Engineer: The target is a transcriptional regulator from Nitrospira, or possibly one domain of it. Its site mixes greasy helical side chains with charged and polar ones. How does a small protein cover the first kind while accommodating the second?

The target sequence: MEPIIPRDVGLFILKRIDSIAQLEAVLLLRQSPDTWWECKEVADRLYIPEKNCAPILAGLCGQGLLVCVNEQTKPVYRYRPDTGDLREMVDRLAYYYSKHLVPVSNLVHAKARTRIEGFARAFDLTSEE

The starting 83-residue minibinder: QSLESSKIMAKRIIKSLKKQGNSEEDIREAFRKRGLIDEDDDLEETIVELLMLMEHLNEENGPYYRLEEDEDGNIRLVRIPHQ

Predicted starting complex, target first:
């Protein structure tokens, strides 16, 4: 039985994609790779608060998926994967997200829930495991 | 709400956990056991990322969480029942 999402794409999601908003942000900018975006513009297109979008874009820059420069003390962002391998992986992610929306979304949501549940448990440092 | 407010809260969380008698390495080990932090990661930055992730979950109609401070000054992450 073949998995709906290839193993390498699934591992990329587990390693790199922390939220649906983050996934949609990188794919939005990928569609217009020569366009520079302000955070507010991205947030408006994704229907999320700017306060939530800013750390997403900064994180994507830190991962080497976007490039960030300052324009009059205001950051602007553009799609630019650091390597051809990373670019190809994002292209495959875009394909599988468009074709298999629910399985990809479920994988992202399960990861996020697991991380926050672990965060809550870490507050109780007397707990086993 | 902002990255700056999350940094302030992250420092408060670390201070609260240390006040409870935990060293930074104790805190890192608890996070490491739960897959939250790697050896090269900064603890404060990790908590900032987790706080922002928590905010996204609260907005996506999943389990609701909030930070609470108890009578002893300890900060906890409390699950709020969802209808």
């Amino acid at each position: 039985m073949e998995p709906i999402i290839p193993r390498d794409v699934g591992l990329f999601i587990l390693k790199r994609i922390d939220s649906i908003a983050q996934l949609e942000a990188v794919l939005l900018l990928r569609q217009s790779p020569d366009t520079w975006w302000e955070c507010k513009e991205v947030a408006d297109r994704l229907y999320i608060p700017e306060k939530n979008c800013a750390p997403i874009l900064a994180g994507l820059c830190g991962q080497g998926l976007l490039v960030c420069v300052n324009e009059q003390t205001k950051p602007v962002y553009r799609y630019r994967p650091d390597t051809g391998d990373l670019r190809e992986m994002v292209d495959r992610l875009a394909y599988y997200y468009s074709k298999h929306l629910v399985p990809v979304s479920n994988l992202v949501h399960a990861k996020a829930r697991t991380r926050i549940e672990g965060f809550a448990r870490a507050f109780d440092l007397t707990s086993e495991e | 709400q902002s990255l700056e407010s999350s940094k302030i809260m992250a420092k408060r969380i670390i201070k609260s956990l240390k006040k409870q008698g935990n060293s930074e390495e104790d805190i890192r080990e608890a996070f490491r056991k739960r897959g939250l932090i790697d050896e090269d990661d900064d603890l404060e930055e990790t908590i900032v990322e987790l706080l922002m992730l928590m905010e996204h979950l609260n907005e996506e109609n999943g389990p609701y969480y909030r930070l609470e401070e108890d009578e002893d000054g300890n900060i906890r992450l409390v699950r709020i029942p969802h209808q």

Analyst: Every structure and binding effect here comes from computation, not experiment. Initially, the binder's third helix lies against the target's Ala112, Ile116 and Phe119, with its second helix and a strand alongside. Each design changes the best design so far, and only improvements carry forward.

Engineer: Is the binder worse after changing isoleucine 75 to leucine?

Analyst: No, it is predicted to bind about the same. Either side chain on this second strand only grazes the target's Phe123. Ile75 stays.

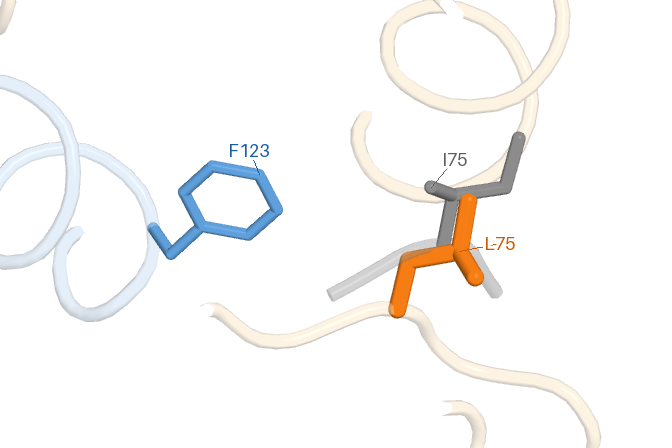
Isoleucine 75 to leucine near Phe123, with the old side chain gray, the new one orange and target residues blue. Dashes in these pictures mark polar contacts in a single prediction; the discussion ignores those that don't recur across predictions.

Engineer: Should asparagine 22 to valine, with methionine 54 to leucine, go into affinity maturation?

Analyst: No, the pair is predicted to undermine binding. Asn22, in a loop, rests on the target's Leu125, while Met54, in the third helix, brushes its Ile116. The variant cannot be placed reliably, so contacts don't explain the loss.

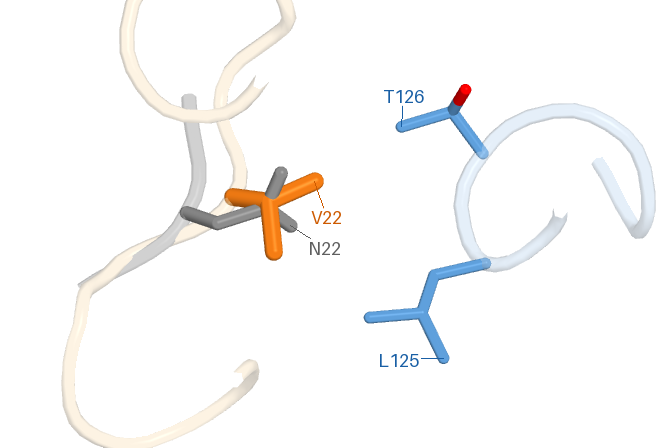
Asparagine 22 to valine, with the target's Leu125 and Thr126.

Engineer: Is the effect of leucine 53 to arginine, with glutamate 60 to glutamine, positive, negative or null?

Analyst: Negative, in the prediction. On the third helix, Leu53 nestles among the target's Asp18, Ala112, Arg115 and Ile116, and Glu60 hydrogen-bonds to its His109. The new binding arrangement is uncertain. A long, positive side chain may fit poorly beside the target's Arg115, but either change could be responsible.

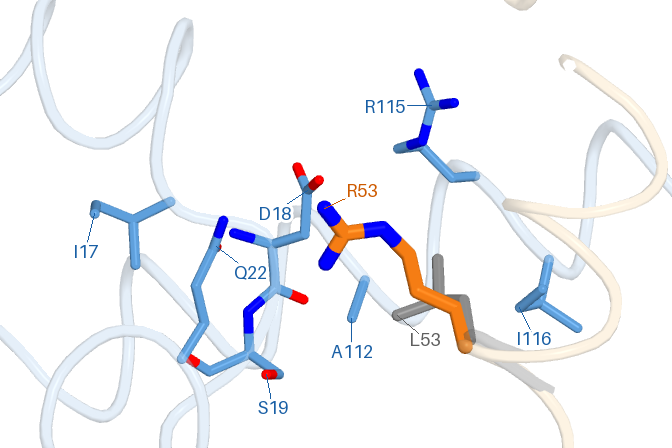
Leucine 53 to arginine, overlaid on the earlier pose, near the target's Asp18, Ala112, Arg115 and Ile116.

Engineer: Glutamate 55 to asparagine leaves binding about equal. True or false?

Analyst: True, as modelled. This third-helix position gives up its salt bridge to the target's Lys51, and the binder's Glu59 loses a hydrogen bond to the target's Asn52. Both seem dispensable, perhaps because water competes for such partners.

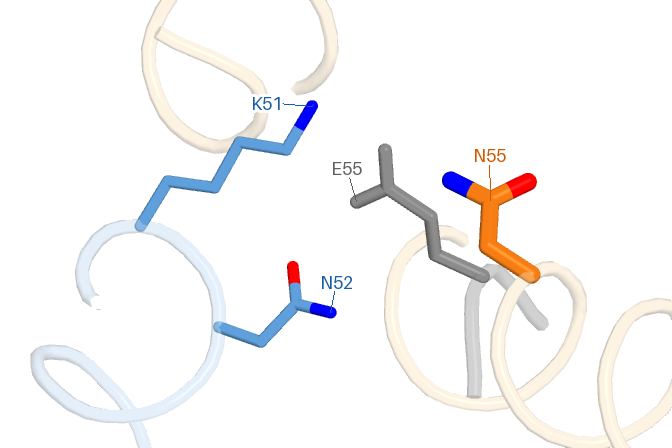
Glutamate 55 to asparagine, with the target's Lys51 and Asn52.

Engineer: If tyrosine 65 becomes asparagine, does binding suffer?

Analyst: Yes, predicted binding suffers. Tyr65, on the first strand, lies against the target's Ile116. No dependable pose emerges for the variant, but a small polar amide plausibly cannot replace the ring's nonpolar cover.

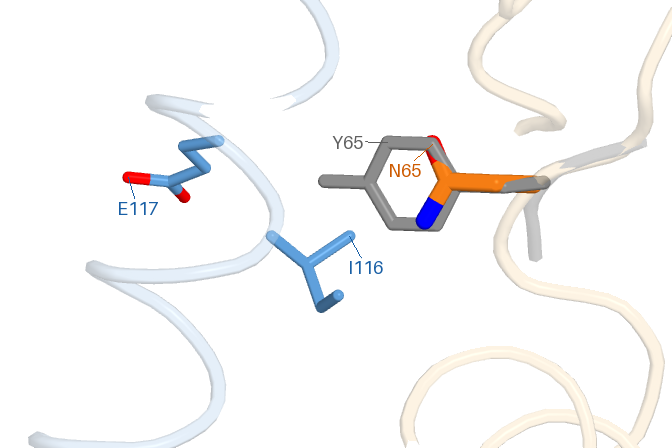
Tyrosine 65 to asparagine, overlaid on the earlier pose, with the target's Ile116 and Glu117.

Engineer: Is arginine 34 to glutamate tolerated without loss of affinity?

Analyst: Yes, computed affinity is about unchanged. Arg34, in the second helix, lies along the target's Gly118, Arg121 and Ala122, bringing like charges together. Glutamate forms a salt bridge with Arg121 but leaves Ala122, while the binder's Asn22 shifts from the target's Leu125 to Thr126. Gains and losses may cancel, and the starting design remains best.

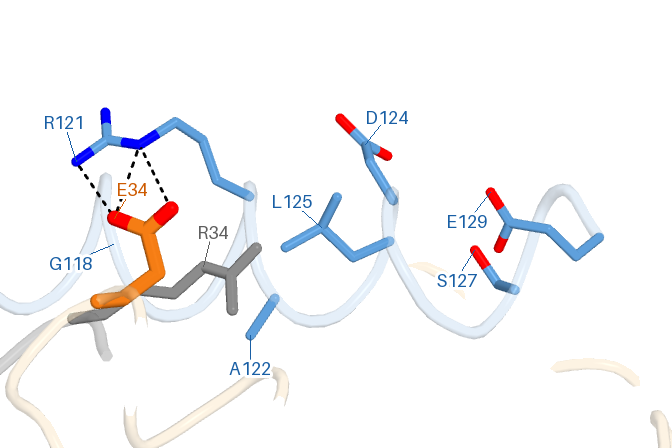
Arginine 34 to glutamate, with the target's Gly118, Arg121 and Ala122.

Engineer: Does changing leucine 57 to phenylalanine and leucine 77 to valine make a worse binder?

Analyst: No, it is predicted to bind better, and both changes carry forward. Phe57, in the third helix, still meets the target's Ala112, Arg113 and Ile116. Val77, on the second strand, still meets its Phe119, Ala120 and Phe123. Elsewhere, the binder's Glu60 gains a hydrogen bond to the target's Ile20 backbone, and the binder's Tyr65 and Arg79 engage the target's Glu117 through a hydrogen bond and a salt bridge. Redistributing bulk may seat the binder better, though neither change is isolated.

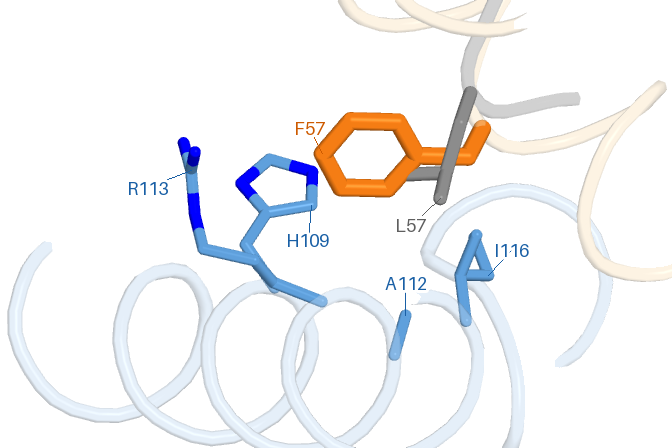
Leucine 57 to phenylalanine, with the target's His109, Ala112, Arg113 and Ile116.

Engineer: On this background, is glutamate 55 to asparagine worth including?

Analyst: It is optional, since predicted binding is about the same. Glu55 now only skims the target's Lys51 and Asn52, and asparagine skims just Asn52, so there is little to lose. Glu55 stays.

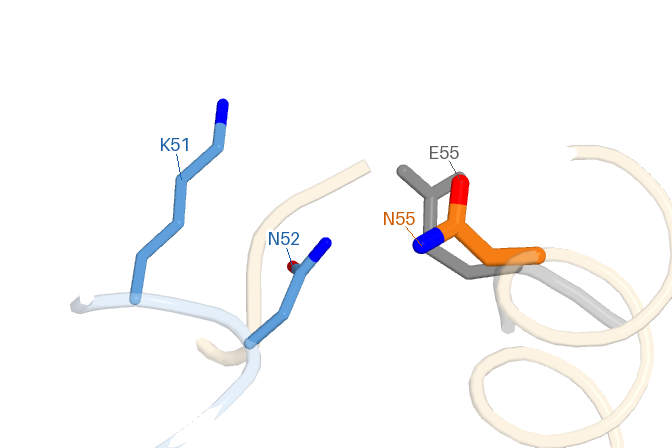
Glutamate 55 to asparagine, near the target's Lys51 and Asn52.

Engineer: What is the combined effect of asparagine 22 to methionine, leucine 36 to tryptophan, arginine 76 to lysine and valine 77 to methionine?

Analyst: Strongly negative, by prediction. Beforehand, Asn22 touches the target's Leu125, loop residue Leu36 its Arg115 and Phe119, and Val77 its Phe119, Ala120 and Phe123. Arg76 is just within reach of its Phe123 and Asp124. Larger side chains might crowd Phe119, but without a trustworthy pose the cause stays open.

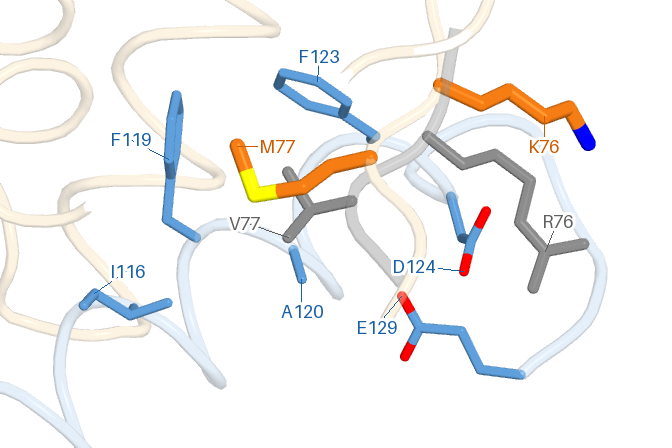
Valine 77 to methionine and arginine 76 to lysine, with the target's Phe119, Ala120, Phe123 and Asp124.

Engineer: Histidine 56 to asparagine binds about as well as the best design so far. True or false?

Analyst: False; the variant is predicted to bind better, and it is kept. His56, in the third helix, presses against the target's Asn52 and Ile56, whereas asparagine only brushes those and Ser19. Lighter contact doesn't itself explain a gain, though the smaller side chain may relieve crowding.

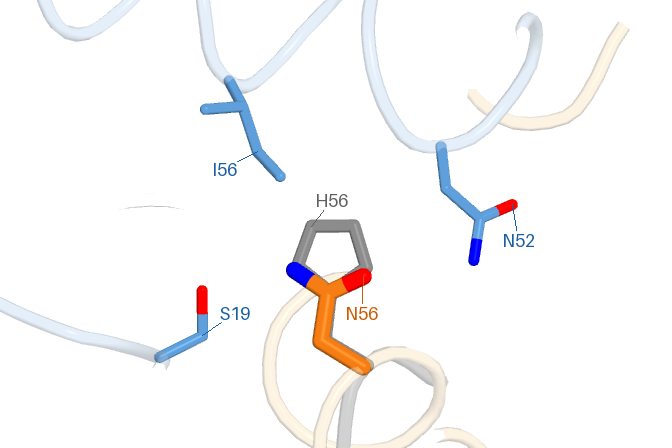
Histidine 56 to asparagine, with the target's Ser19, Asn52 and Ile56.

Engineer: Does binding suffer with isoleucine 13 to leucine, leucine 53 to isoleucine, glutamate 59 to arginine and tyrosine 64 to glutamine?

Analyst: No, modelled binding improves, making this the best design so far. Leu13, in the first helix, keeps contact with the target's Phe123. Ile53 keeps the target's Asp18, Ala112 and Ile116 but releases Arg115, which the binder's Leu50 picks up. Where Glu59 hardly reaches the target's Asn52, Arg59 hydrogen-bonds to it and lies against Pro49. The binder's Glu55 also bonds to Asn52, and loop residue Gln64 newly grazes the target's Arg113. The added polar contacts may help, but the credit belongs to the set.

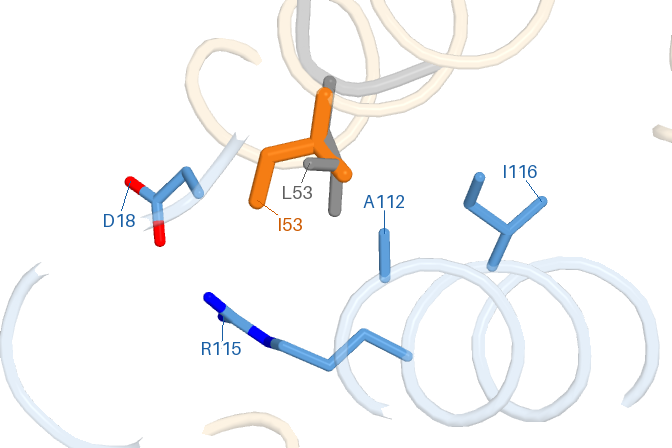
Leucine 53 to isoleucine, with the target's Asp18, Ala112, Arg115 and Ile116.

Engineer: Is leucine 50 to tyrosine tolerated?

Analyst: No, predicted affinity is lost. Tyrosine keeps this third-helix position's contacts with the target's Arg115 and Phe119, and adds a hydrogen bond to Arg115. However, the binder's Leu36 loses hold of both residues. The ring seems to displace a neighbour, costing more than the bond supplies.

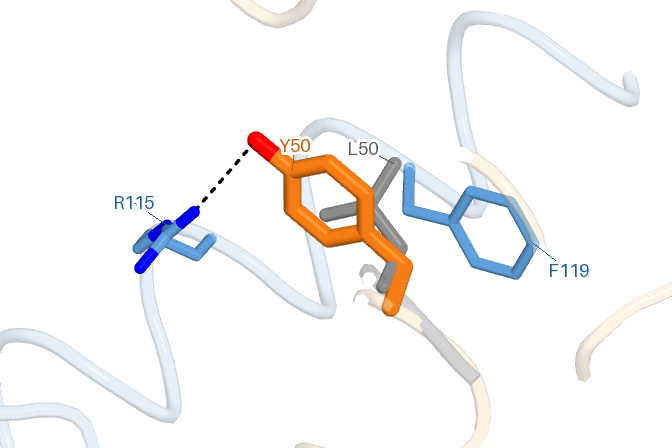
Leucine 50 to tyrosine, with the target's Arg115 and Phe119.

Engineer: Is the binder worse with arginine 34 to lysine and leucine 50 to phenylalanine?

Analyst: Yes, it is predicted to bind worse. Lys34 only skims the target's Gly118, Arg121 and Ala122, where arginine sits snugly. Phe50 trades the target's Arg115 for Ile116 while keeping Phe119. The binder's Phe31 gains the target's Phe123, but the binder's Leu51 loses Phe119. Again a ring at 50 appears to disturb neighbours, although lysine may share the blame.

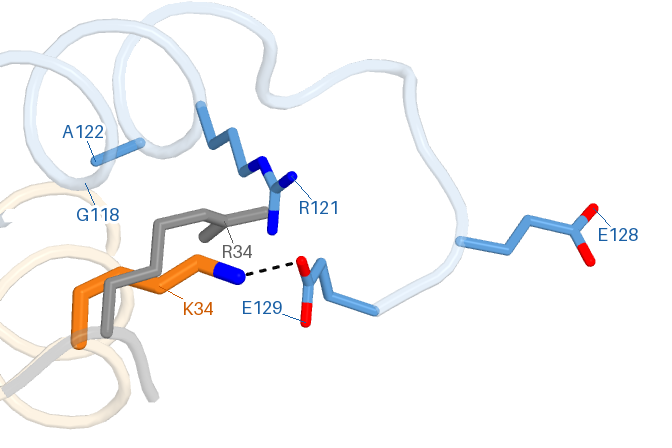
Arginine 34 to lysine, with the target's Gly118, Arg121 and Ala122.

Engineer: Should we adopt arginine 34 to methionine, glutamate 49 to glutamine, glutamine 64 to arginine and isoleucine 75 to threonine?

Analyst: They are optional; computed binding hardly moves, so they aren't kept. Met34 preserves arginine's packing and reaches the target's Leu125, suggesting that position 34 needs no charge. Position 49, in the third helix, makes no lasting contact either way. Arg64 loses a faint touch on the target's Arg113, and Thr75 still only grazes its Phe123.

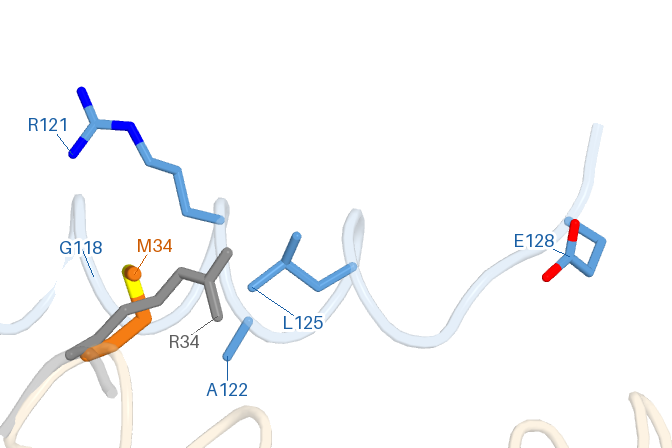
Arginine 34 to methionine, with the target's Gly118, Arg121, Ala122 and Leu125.

Engineer: Which way does affinity go with arginine 34 to proline and phenylalanine 57 to leucine?

Analyst: Down, according to the prediction. Pro34 retains only the target's Gly118, and proline can distort a helix. Leu57 keeps the target's His109, Ala112 and Arg113 but loses Ile116. The binder's Ala30 gains the target's Ala122, while the binder's Arg59 loses its bond to the target's Asn52. Thinner packing at either changed position could account for it.

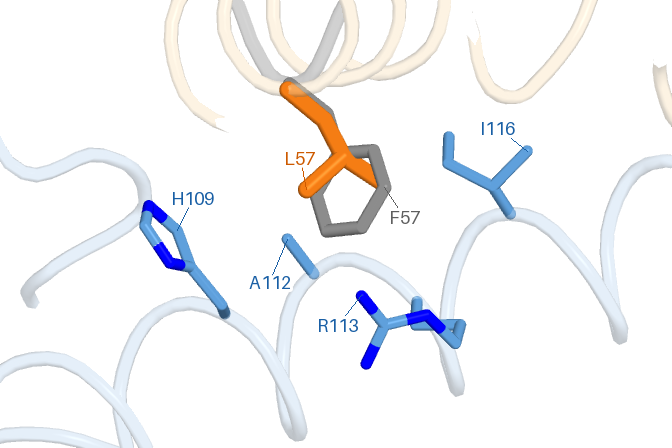
Phenylalanine 57 to leucine, with the target's His109, Ala112, Arg113 and Ile116.

Engineer: Leucine 36 to glutamate, with glutamate 49 to aspartate, leaves binding about equal. True or false?

Analyst: True, as predicted, so neither is kept. Glu36 forms a salt bridge with the target's Arg115 but gives up leucine's contacts with Gly118 and Phe119, apparently an even trade. Asp49 remains out of contact. The binder's Phe31 gains the target's Phe123 as Val77 loses it, and the binder's Arg34 leaves the target's Ala122.

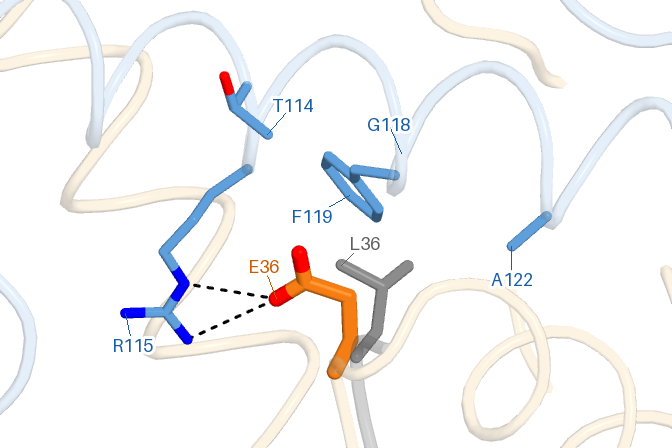
Leucine 36 to glutamate, with the target's Arg115, Gly118 and Phe119.

Engineer: Would binding suffer from arginine 34 to valine, glutamate 55 to proline, asparagine 56 to serine and phenylalanine 57 to leucine?

Analyst: Yes, predicted binding suffers badly, and no credible pose remains. The changes put at risk Arg34's packing around the target's Arg121, Glu55's bond to its Asn52, Asn56's contact with its Ser19 and Phe57's cover of its Ile116. Proline within the third helix is a plausible culprit, but it isn't isolated.

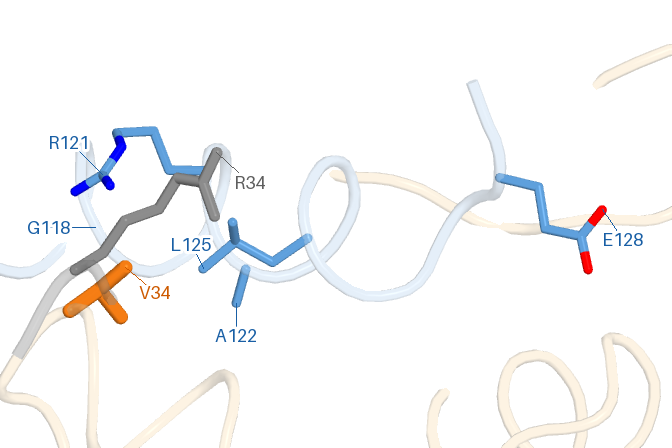
Arginine 34 to valine, with the target's Gly118, Arg121 and Ala122.

Engineer: Are asparagine 61 to valine and tyrosine 65 to phenylalanine tolerated together?

Analyst: Yes, and expected affinity even improves, so both are kept. Val61, in the third helix, settles against the target's His109, which asparagine scarcely touches. Phe65 loses the hydrogen bond to the target's Glu117 but still lies on Ile116 and Glu117. The ring seems to matter more than the hydroxyl, though either change could supply the gain.

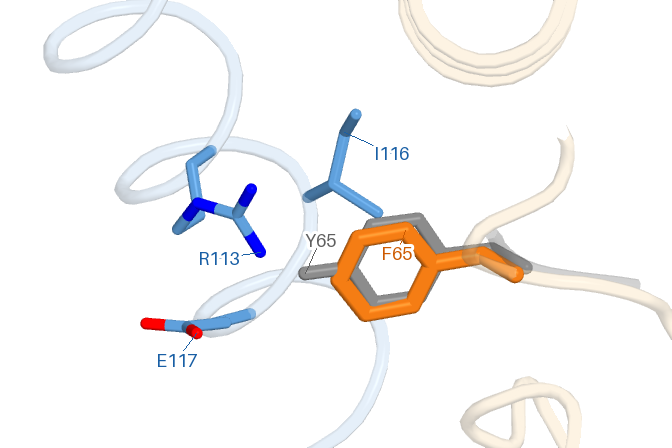
Tyrosine 65 to phenylalanine, with the target's Arg113, Ile116 and Glu117.

Engineer: Which design is best overall?

Analyst: That last one, which has a confidently modelled interface and is predicted to bind far better than the start.

Its sequence: QSLESSKIMAKRLIKSLKKQGNSEEDIREAFRKRGLIDEDDDLEETIVELLMIMENFNREVGPQFRLEEDEDGNIRVVRIPHQ

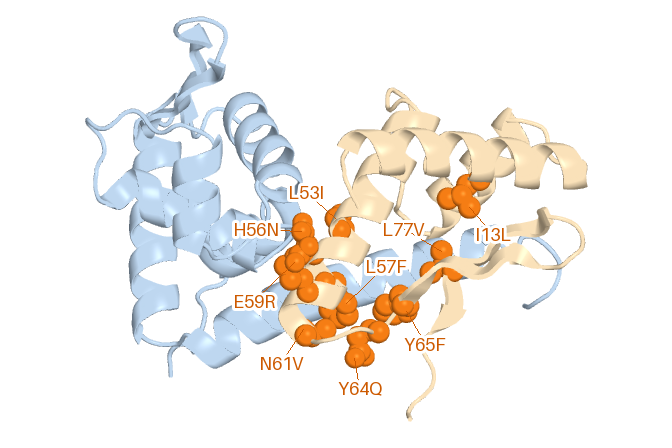
The final complex, with the target pale blue, the binder pale orange and side chains that differ from the start as orange spheres.

Engineer: So what does this target want from a binder?

Analyst: The predictions favor well-fitted nonpolar cover of the target's Ile116, Phe119 and Phe123. The binder's Ile53, Met54, Phe57 and Phe65 surround Ile116; its Phe31, Leu36, Ile47, Leu50, Leu51 and Val77 surround Phe119; and its Leu13, Leu17 and Val77 meet Phe123. They favor rings at binder positions 57 and 65, aliphatic side chains at 50, 53, 61 and 77, and asparagine over histidine at 56, although many of these preferences rest on grouped changes.

Polar partners complete the modelled interface: the binder's Arg59 with the target's Asn52, Glu60 with its His109 and Ile20 and Ala21 backbone, Arg76 with its Asp124, and Arg79 with its Glu117. Binder position 34 accepts arginine, glutamate or methionine, and 49, 55 and 75 allow some variation.

The predictions argue against rings at 50, a small polar residue at 65 and, less certainly, arginine at 53 or proline in the contacting helices. They also give no advantage to a new salt bridge or hydrogen bond that comes at the expense of packing.